The target is an L,D-TPase catalytic domain-containing protein from Lactobacillus.

Target sequence: MSNNGIGNNYIVVSLTDQKLWIYKNGKCVVTLDTIVTGTVETKIAHKNLETPTGVWYIQYKESPSVLKGINDDGSKYSVDVKYWMPFTLTGCGFHDNSWRKNWSKTAYLNDGSYGCVNLKPSDAPKVWNNIEKNEAVIIYK

Starting minibinder: MTIEEAFEKVEKLVEEELPELLPTFYFYAELMYEGAEKIGVDEDVILYNAGNLYKEIEVAIANQ

Folding the sequences together gives this model.
């Protein structure tokens, strides 16, 4: 039995479509028509905030959680989320975003996240209930 | 390059530049080694993932 580290339970994210799919037992059980990923066209030219493409894996699930980091101006931020599901080495993950106003298909081009995959509050439980630690996250353009 | 060599390069970069990420790196290393042994994951996929990790660290350093 070989699934190349992907398995039958995995998540797919399309950066160009700004969509997400979840597969369980090889079948699609969730489709999100709207997500917002990391910003492509940053105002600071040396920064790359894109959600990284490739194959990643869910590290853990935490609910509730507090996301902390550093803004571009060096100030710290701290935000409460209901669901946190990280998958990259540097701390990108899935989370609900109750404060985001712009959910357009082009938001990720210049008004996206710092790398995380933002989920509408109504969609976040669908992701939370259908993914588990060690499942693959496939991110492509 | 071998799988061990690829992950050792990532480990060294993480230790030198972003040592707080070592626990997460070890999550990936253990997952990839166990996956290859238990479910027959292709060596190319494992090397691809090591490349993903290396590039992500390079981006993080450049963003500093």
């Amino acid at each position: 039995m070989s699934n190349n580290g992907i398995g039958n339970n995995y998540i797919v994210v399309s950066l160009t479509d700004q969509k997400l799919w979840i597969y369980k037992n090889g079948k699609c059980v969730v489709t999100l028509d709207t997500i917002v990923t990391g910003t492509v066209e940053t105002k600071i030219a040396h920064k790359n905030l894109e959600t990284p493409t490739g194959v990643w894996y869910i590290q853990y699930k935490e609910s509730p959680s507090v996301l902390k980091g550093i803004n571009d101006d060096g100030s710290k931020y701290s935000v409460d989320v209901k669901y946190w599901m990280p998958f990259t080495l540097t701390g990108c993950g899935f989370h609900d975003n109750s404060w985001r106003k712009n959910w357009s298909k082009t938001a990720y081009l210049n008004d996206g996240s710092y790398g995380c995959v933002n989920l509408k509050p109504s969609d976040a439980p669908k992701v939370w209930n259908n993914i588990e630690k060690n499942e693959a996250v496939i991110i492509y353009k | 390059m071998t799988i061990e060599e690829a992950f050792e390069k990532v480990e060294k970069l993480v230790e030198e530049e972003l040592p707080e990420l070592l626990p997460t790196f070890y999550f990936y290393a253990e997952l990839m080694y166990e996956g290859a042994e238990k479910i027959g994951v292709d060596e190319d996929v494992i090397l691809y993932n090591a490349g993903n990790l290396y590039k992500e660290i390079e981006v993080a350093i450049a963003n500093q």

All structures and effects on binding described here are computed, not measured.

## Mutant 1

The binder substitutions Y28E + M32W + V45A are predicted to weaken binding greatly. In the starting design, Y28 on helix 2 lies against target W56 and Y57 and hydrogen-bonds to the backbone of target Y57 and F87. Binder M32 also meets target Y57, while V45 on helix 3 touches target N4. The mutant cannot be placed reliably on the target. Losing the well-connected tyrosine is a plausible cause, though the three effects cannot be separated.

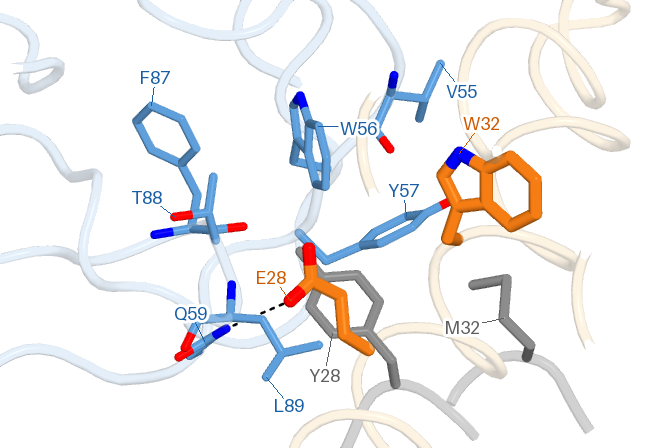
Y28E and M32W, with old side chains in gray, new ones in orange, and target residues, including W56, Y57 and F87, in blue. These views use one predicted model apiece and draw its polar contacts as dashes; only those that persist from model to model count as bonds in the text.

## Mutant 2

K9E, on binder helix 1, scores far below the starting design. Neither side chain keeps a contact with the target, so the interface offers no explanation. The helix is already rich in glutamate, and reversing one of its positive charges may destabilize it.

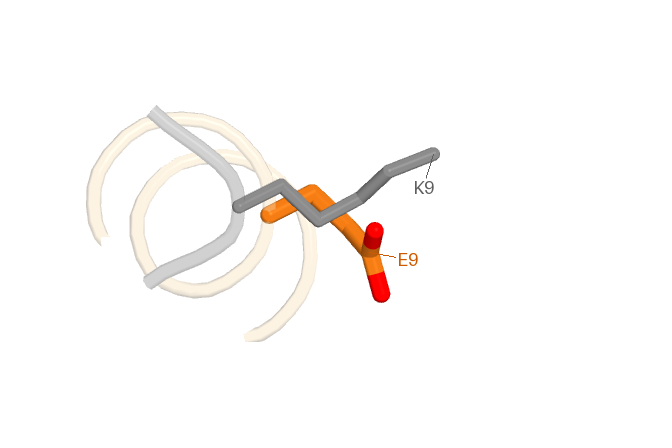
K9E, with no target residue near enough to be drawn.

## Mutant 3

V14L + G35K + D42E is computed to be highly favorable. On helix 1, V14 only grazes target L89, whereas the longer leucine rests against it. On helix 2, G35 has no lasting partner, but lysine reaches target Y57 and hydrogen-bonds to the backbone of target G5. In the following loop, D42 scarcely reaches target N4, while E42 touches target S2 and forms a backbone-to-backbone hydrogen bond with target N3. Binder I39 and V41 also gain contacts with N3.

The binder appears to profit from fuller nonpolar packing and a hold on the target's N-terminal segment, although no one substitution can be credited. All three are carried forward in the new running best.

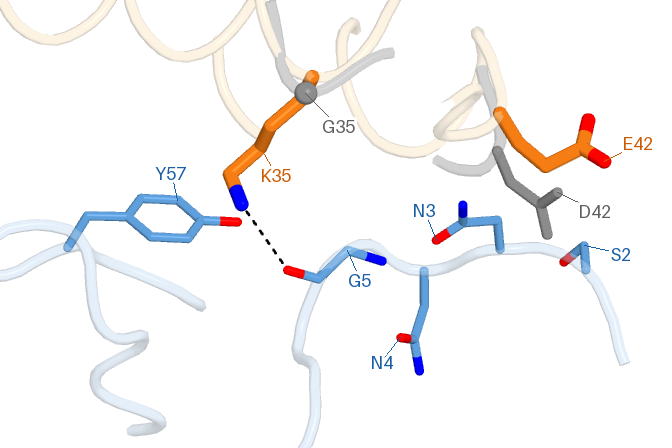
D42E and G35K with target S2, N3, N4, G5 and Y57.

## Mutant 4

L21M + F25I + N49R scores far below the running best. Before the change, L21 on helix 2 contacts target L89 and T90, and binder F25 just brushes L89. N49 on helix 3, bonded to the backbone of target V55 in the starting design, now only skims target V55 and Y57. The mutant yields no dependable complex, leaving open whether the reshaped nonpolar side chains or the long, charged arginine matter more.

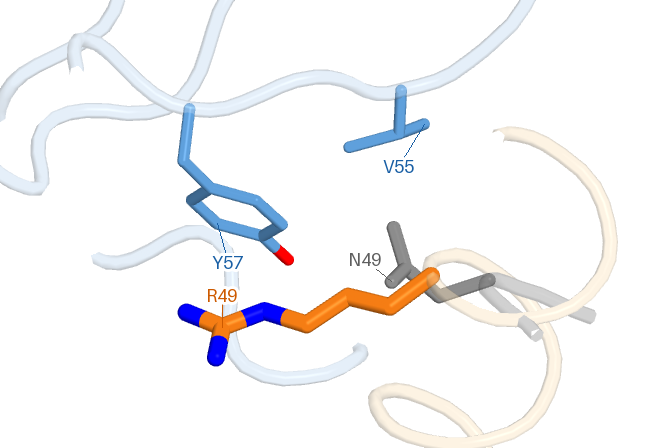
N49R beside target V55 and Y57.

## Mutant 5

F27Y + K35R + E56R is computed to be strongly unfavorable. In the running best, F27 lies against target Y57, Q59 and K133, and K35 reaches target G5 and Y57. Binder E56, on helix 3, fits against target W56 and the T88–T90 loop, hydrogen-bonding to both threonines and to the backbone of L89 and T90.

A carboxylate suits such a cluster of hydroxyl and amide donors, whereas arginine is itself a donor. That mismatch may dominate, but the mutant's placement is uncertain and two other substitutions accompany it.

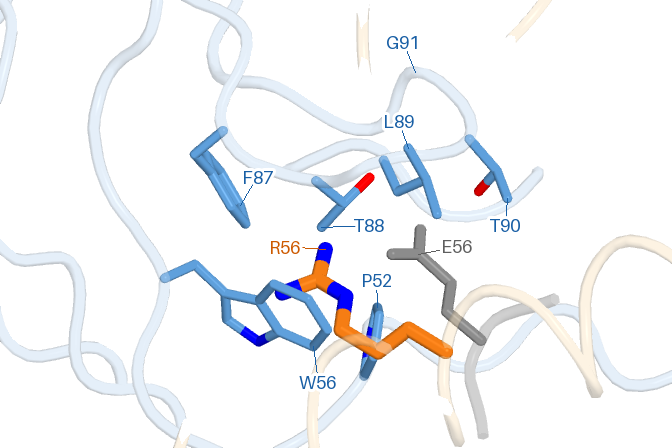
E56R laid onto the earlier design's pose, with target residues including W56, T88, L89 and T90.

## Mutant 6

On its own, E56L is predicted to weaken binding sharply. Leucine offers nonpolar surface but none of the side-chain hydrogen bonds that glutamate makes to target T88, L89 and T90, and no well-defined complex emerges. This site seems to need a polar partner, even though the greasy target residues W56 and L89 flank it.

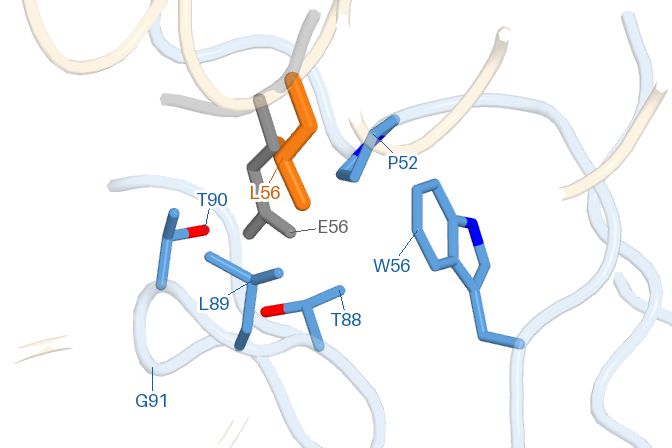
E56L with target P52, W56 and the loop from T88 to G91.

## Mutant 7

L53V, on helix 3, scores below the running best. Both side chains touch target L89, but the packing around them shifts. Binder L14 and L21 lose L89 as F25 and Y28 gain it, F27 leaves target Y57, and E42 adds contact with target N3. The shorter, β-branched valine probably makes the helices settle differently, and the new contacts do not appear to repay those lost.

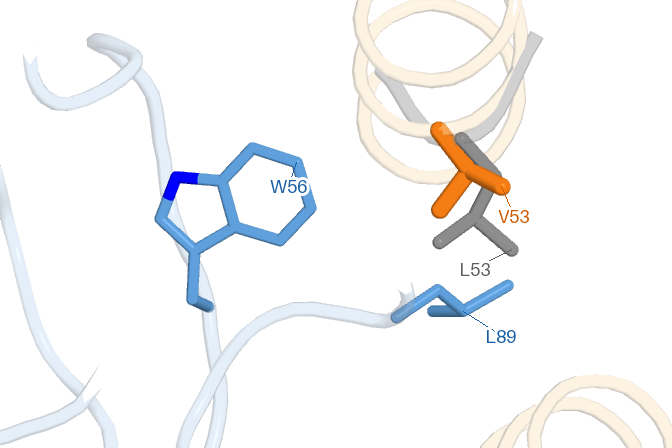
L53V next to target W56 and L89.

## Mutant 8

The combination L14F + L31V + E42Q is computed to be very unfavorable. In the running best, L14 meets target L89, L31 on helix 2 meets target Y57 and N134, and E42 lies along target S2 and N3. The mutant's contacts cannot be assigned with confidence. Phenylalanine may crowd the first site and valine may fall short of the second, while glutamine removes a charge from the third.

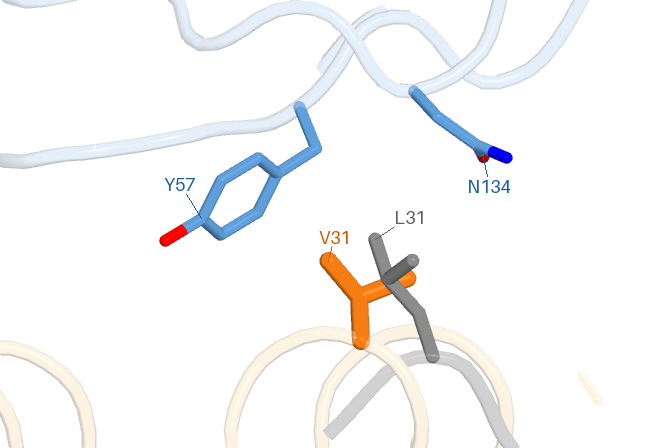
L31V with target Y57 and N134.

## Mutant 9

A60V, late in helix 3, is predicted to weaken binding substantially. Alanine hardly reaches target T90, and valine makes full contact with it. However, binder L21 loses T90, F27 loses target Y57, and K35 loses its hydrogen bond to target G5, while Y28 picks up target Q59. The two extra methyl groups may act as a wedge, gaining one local contact while disturbing distant ones.

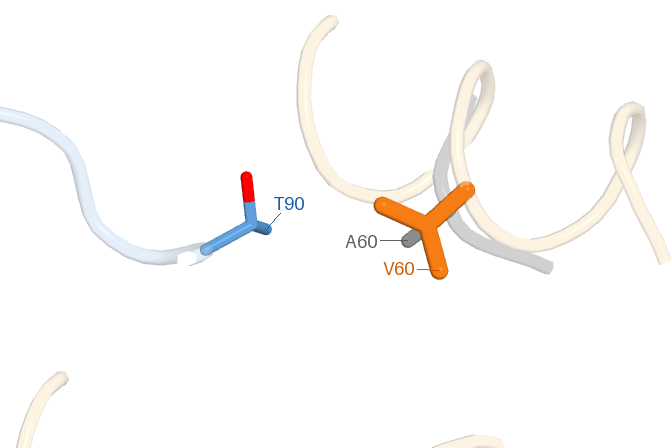
A60V beside target T90.

## Mutant 10

Y33R, on helix 2, is predicted to strengthen binding. Neither residue engages the target steadily, so the contacts do not account for the gain. Arginine suits helices and could pair with binder E30 or E37, each about a turn away, which might steady the helix that carries Y28 and K35. Y33R joins the running best.

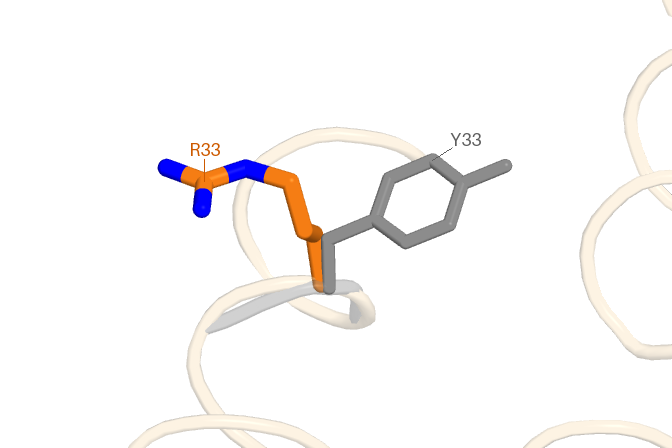
Y33R, with no target residue within drawing distance.

## Mutant 11

N49Y scores far below the updated running best. Where asparagine makes only glancing contact, tyrosine presses against target V55 and Y57 and hydrogen-bonds to Y57 and the backbone of target N4. In exchange, binder E42 loses its backbone bond to target N3, and binder Y48 leaves target G54. The ring may displace the target's N-terminal segment, so that a better-connected side chain gives a poorer overall fit.

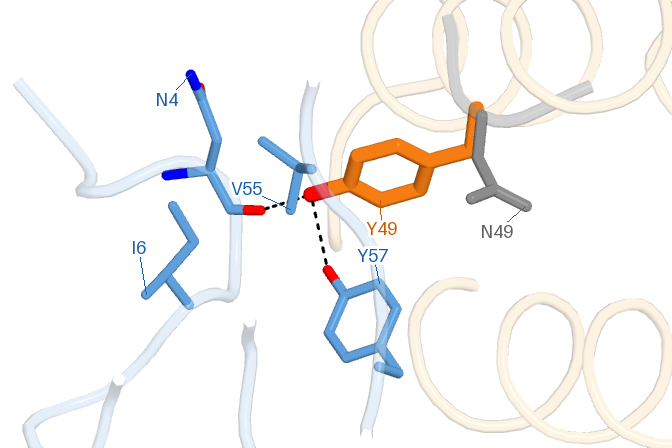
N49Y among target N4, I6, V55 and Y57.

## Mutant 12

Y28I + L53I + Q64F is computed to be highly unfavorable. The original residues span much of the site: Y28 at target W56, Y57 and F87, L53 at target L89, and the terminal Q64 bonded through its backbone to target H46. No trustworthy arrangement is found for the mutant. Isoleucine lacks tyrosine's ring and hydroxyl, and at binder position 53 it repeats the β-branching of L53V. Either could contribute, as could Q64F.

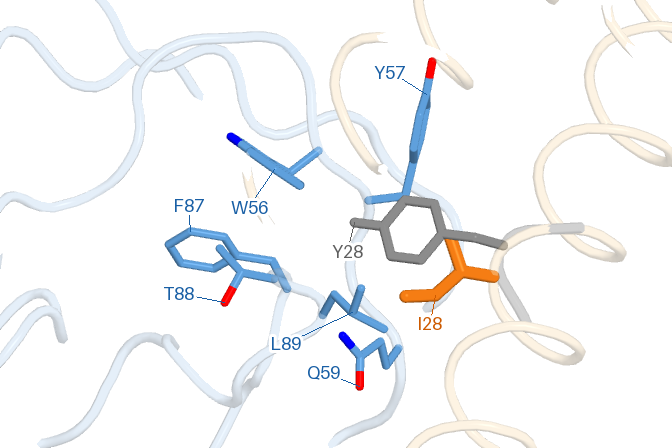
Y28I laid onto the earlier design's pose, with target residues including W56, Y57 and F87.

## Mutant 13

Together, F27R + N52Q + L53M are predicted to weaken binding greatly. Binder R27 trades phenylalanine's packing against target Y57, Q59 and K133 for a hydrogen bond to Q59. On helix 3, Q52 keeps asparagine's contact with target W56 and adds hydrogen bonds to target T53, while binder residue 53 moves from target L89 to W56.

Elsewhere, binder Y28 gains target Q59, but L14 loses target L89, and K35 and I39 lose their bonds to the target's N-terminal segment. The new polar contacts seem a poor exchange for these losses, though no substitution is isolated.

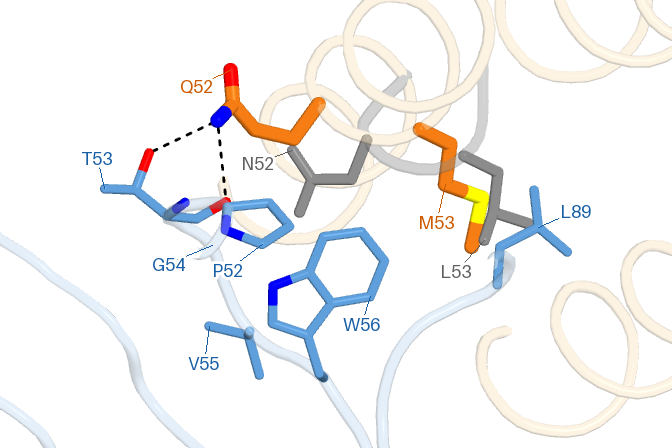
N52Q and L53M with target residues including T53, W56 and L89.

## Mutant 14

With L14Y, the binder scores far below the running best. Leucine reaches from helix 1 to target L89, whereas the tyrosine mutant has no clearly defined position on the target. A rigid ring with a polar tip probably fits poorly in a space suited to an aliphatic side chain, in keeping with the L14F-containing mutant 8.

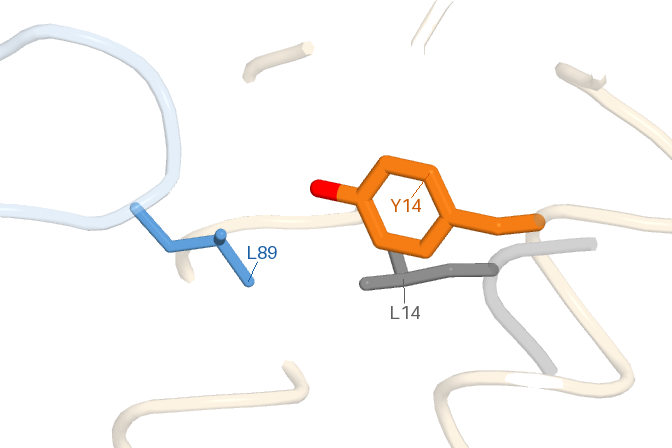
L14Y laid onto the earlier design's pose, near target L89.

## Mutant 15

F27Q + E56D + N63Q is computed to be strongly unfavorable. It alters the binder's aromatic contact with target Y57, Q59 and K133, its carboxylate at the target's T88–T90 loop, and its contact with target H46, K47 and N48 at the end of helix 3. The resulting complex is too uncertain to inspect. Aspartate keeps the charge but is one methylene shorter and may not reach the loop's donors, although the other substitutions could also explain the result.

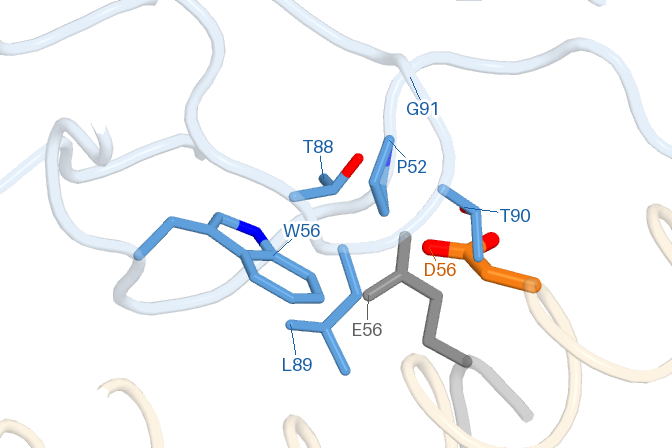
E56D with target residues including W56, T88, L89 and T90.

## Mutant 16

N63Q alone is predicted to weaken binding by a wide margin. Like asparagine, glutamine touches target K47 and hydrogen-bonds to the backbone of target N48, but the bond from its own backbone to target H46 is gone. Binder L21 also loses target T90, and binder Y48 loses target G54. Keeping the N48 bond with a longer side chain may push helix 3 out of position.

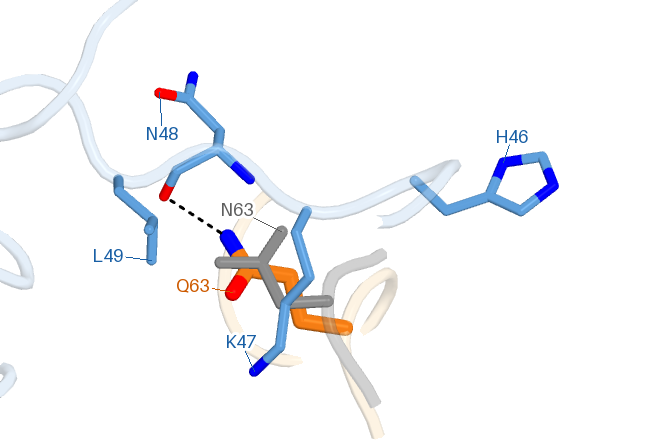
N63Q beside target H46, K47, N48 and L49.

## Mutant 17

E42D + Y48R + N63Q scores far below the running best. In that design, E42 pairs its backbone with target N3, Y48 on helix 3 covers target G54 and V55, and N63 meets the target's H46–N48 stretch. The mutant cannot be positioned with any certainty. Since N63Q is already very unfavorable alone, little can be inferred about restoring aspartate or replacing the tyrosine.

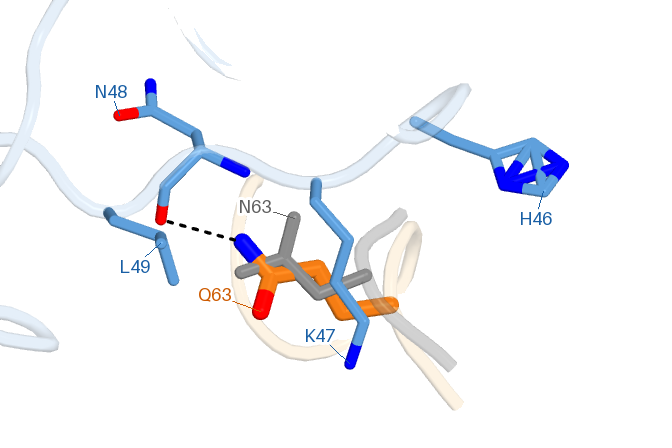
N63Q with the target loop from H46 to L49.

## Mutant 18

L14M is computed to be very unfavorable. Methionine retains leucine's contact with target L89, but binder L21 loses its own. That modest change does not fully explain so large an effect. Leucine's branched shape may organize the neighboring side chains in a way that flexible methionine cannot.

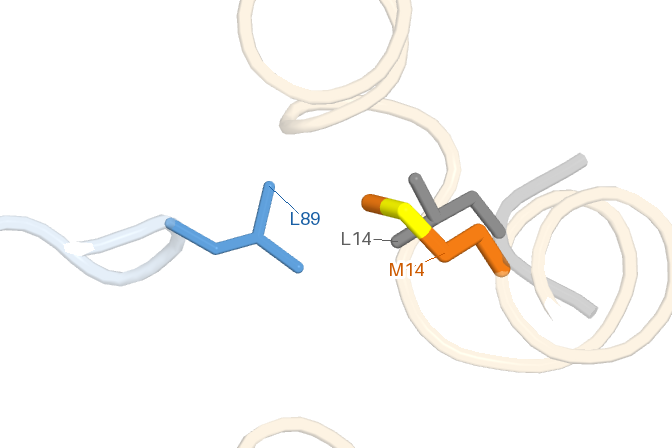
L14M next to target L89.

## What the target wants

The best design overall is mutant 10, which carries V14L + Y33R + G35K + D42E. It scores far above the starting design, and its interface is predicted with confidence.

Final sequence: MTIEEAFEKVEKLLEEELPELLPTFYFYAELMREKAEKIGVEEDVILYNAGNLYKEIEVAIANQ

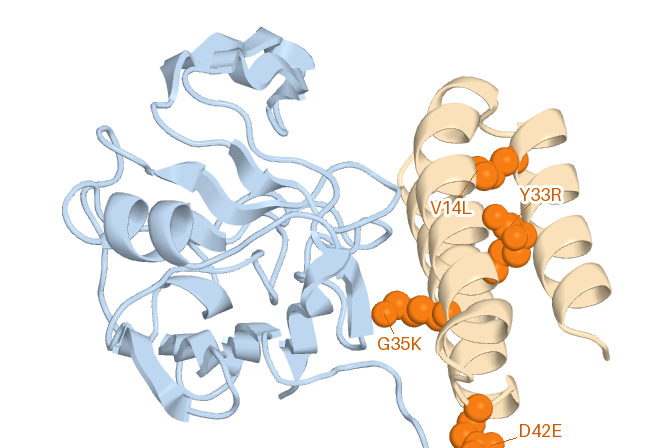
The whole final complex, with the target in pale blue, the binder in pale orange, and side chains that differ from the start as orange spheres.

The predictions favor a binder that meets the target's T88–T90 loop with both polar and nonpolar groups. Glutamate at binder position 56 supplies the hydrogen bonds, and every mutant replacing it scores far lower. Binder L14, L21, T24, L53 and I57 surround target L89. Shape appears to matter here as well as hydrophobicity, since leucine is preferred to methionine or tyrosine at 14 and to valine at 53.

Around target Y57, the favored design places aromatic F27 and Y28 and nonpolar L31 and M32, with Y28 also bonding to the target backbone. At one edge, binder K35, I39, V41, E42 and V45 hold the target's N-terminal segment. Support for these two groups comes from modelled contacts and combined substitutions only. At the other edge, a single substitution shows that asparagine is preferred to glutamine at binder position 63.

Away from the interface, the predictions favor lysine over glutamate at binder position 9 and arginine over tyrosine at 33. Within it, they argue against extra bulk at binder N49, A60 and N63, where the larger side chains tried keep or add local contacts at the expense of established ones elsewhere.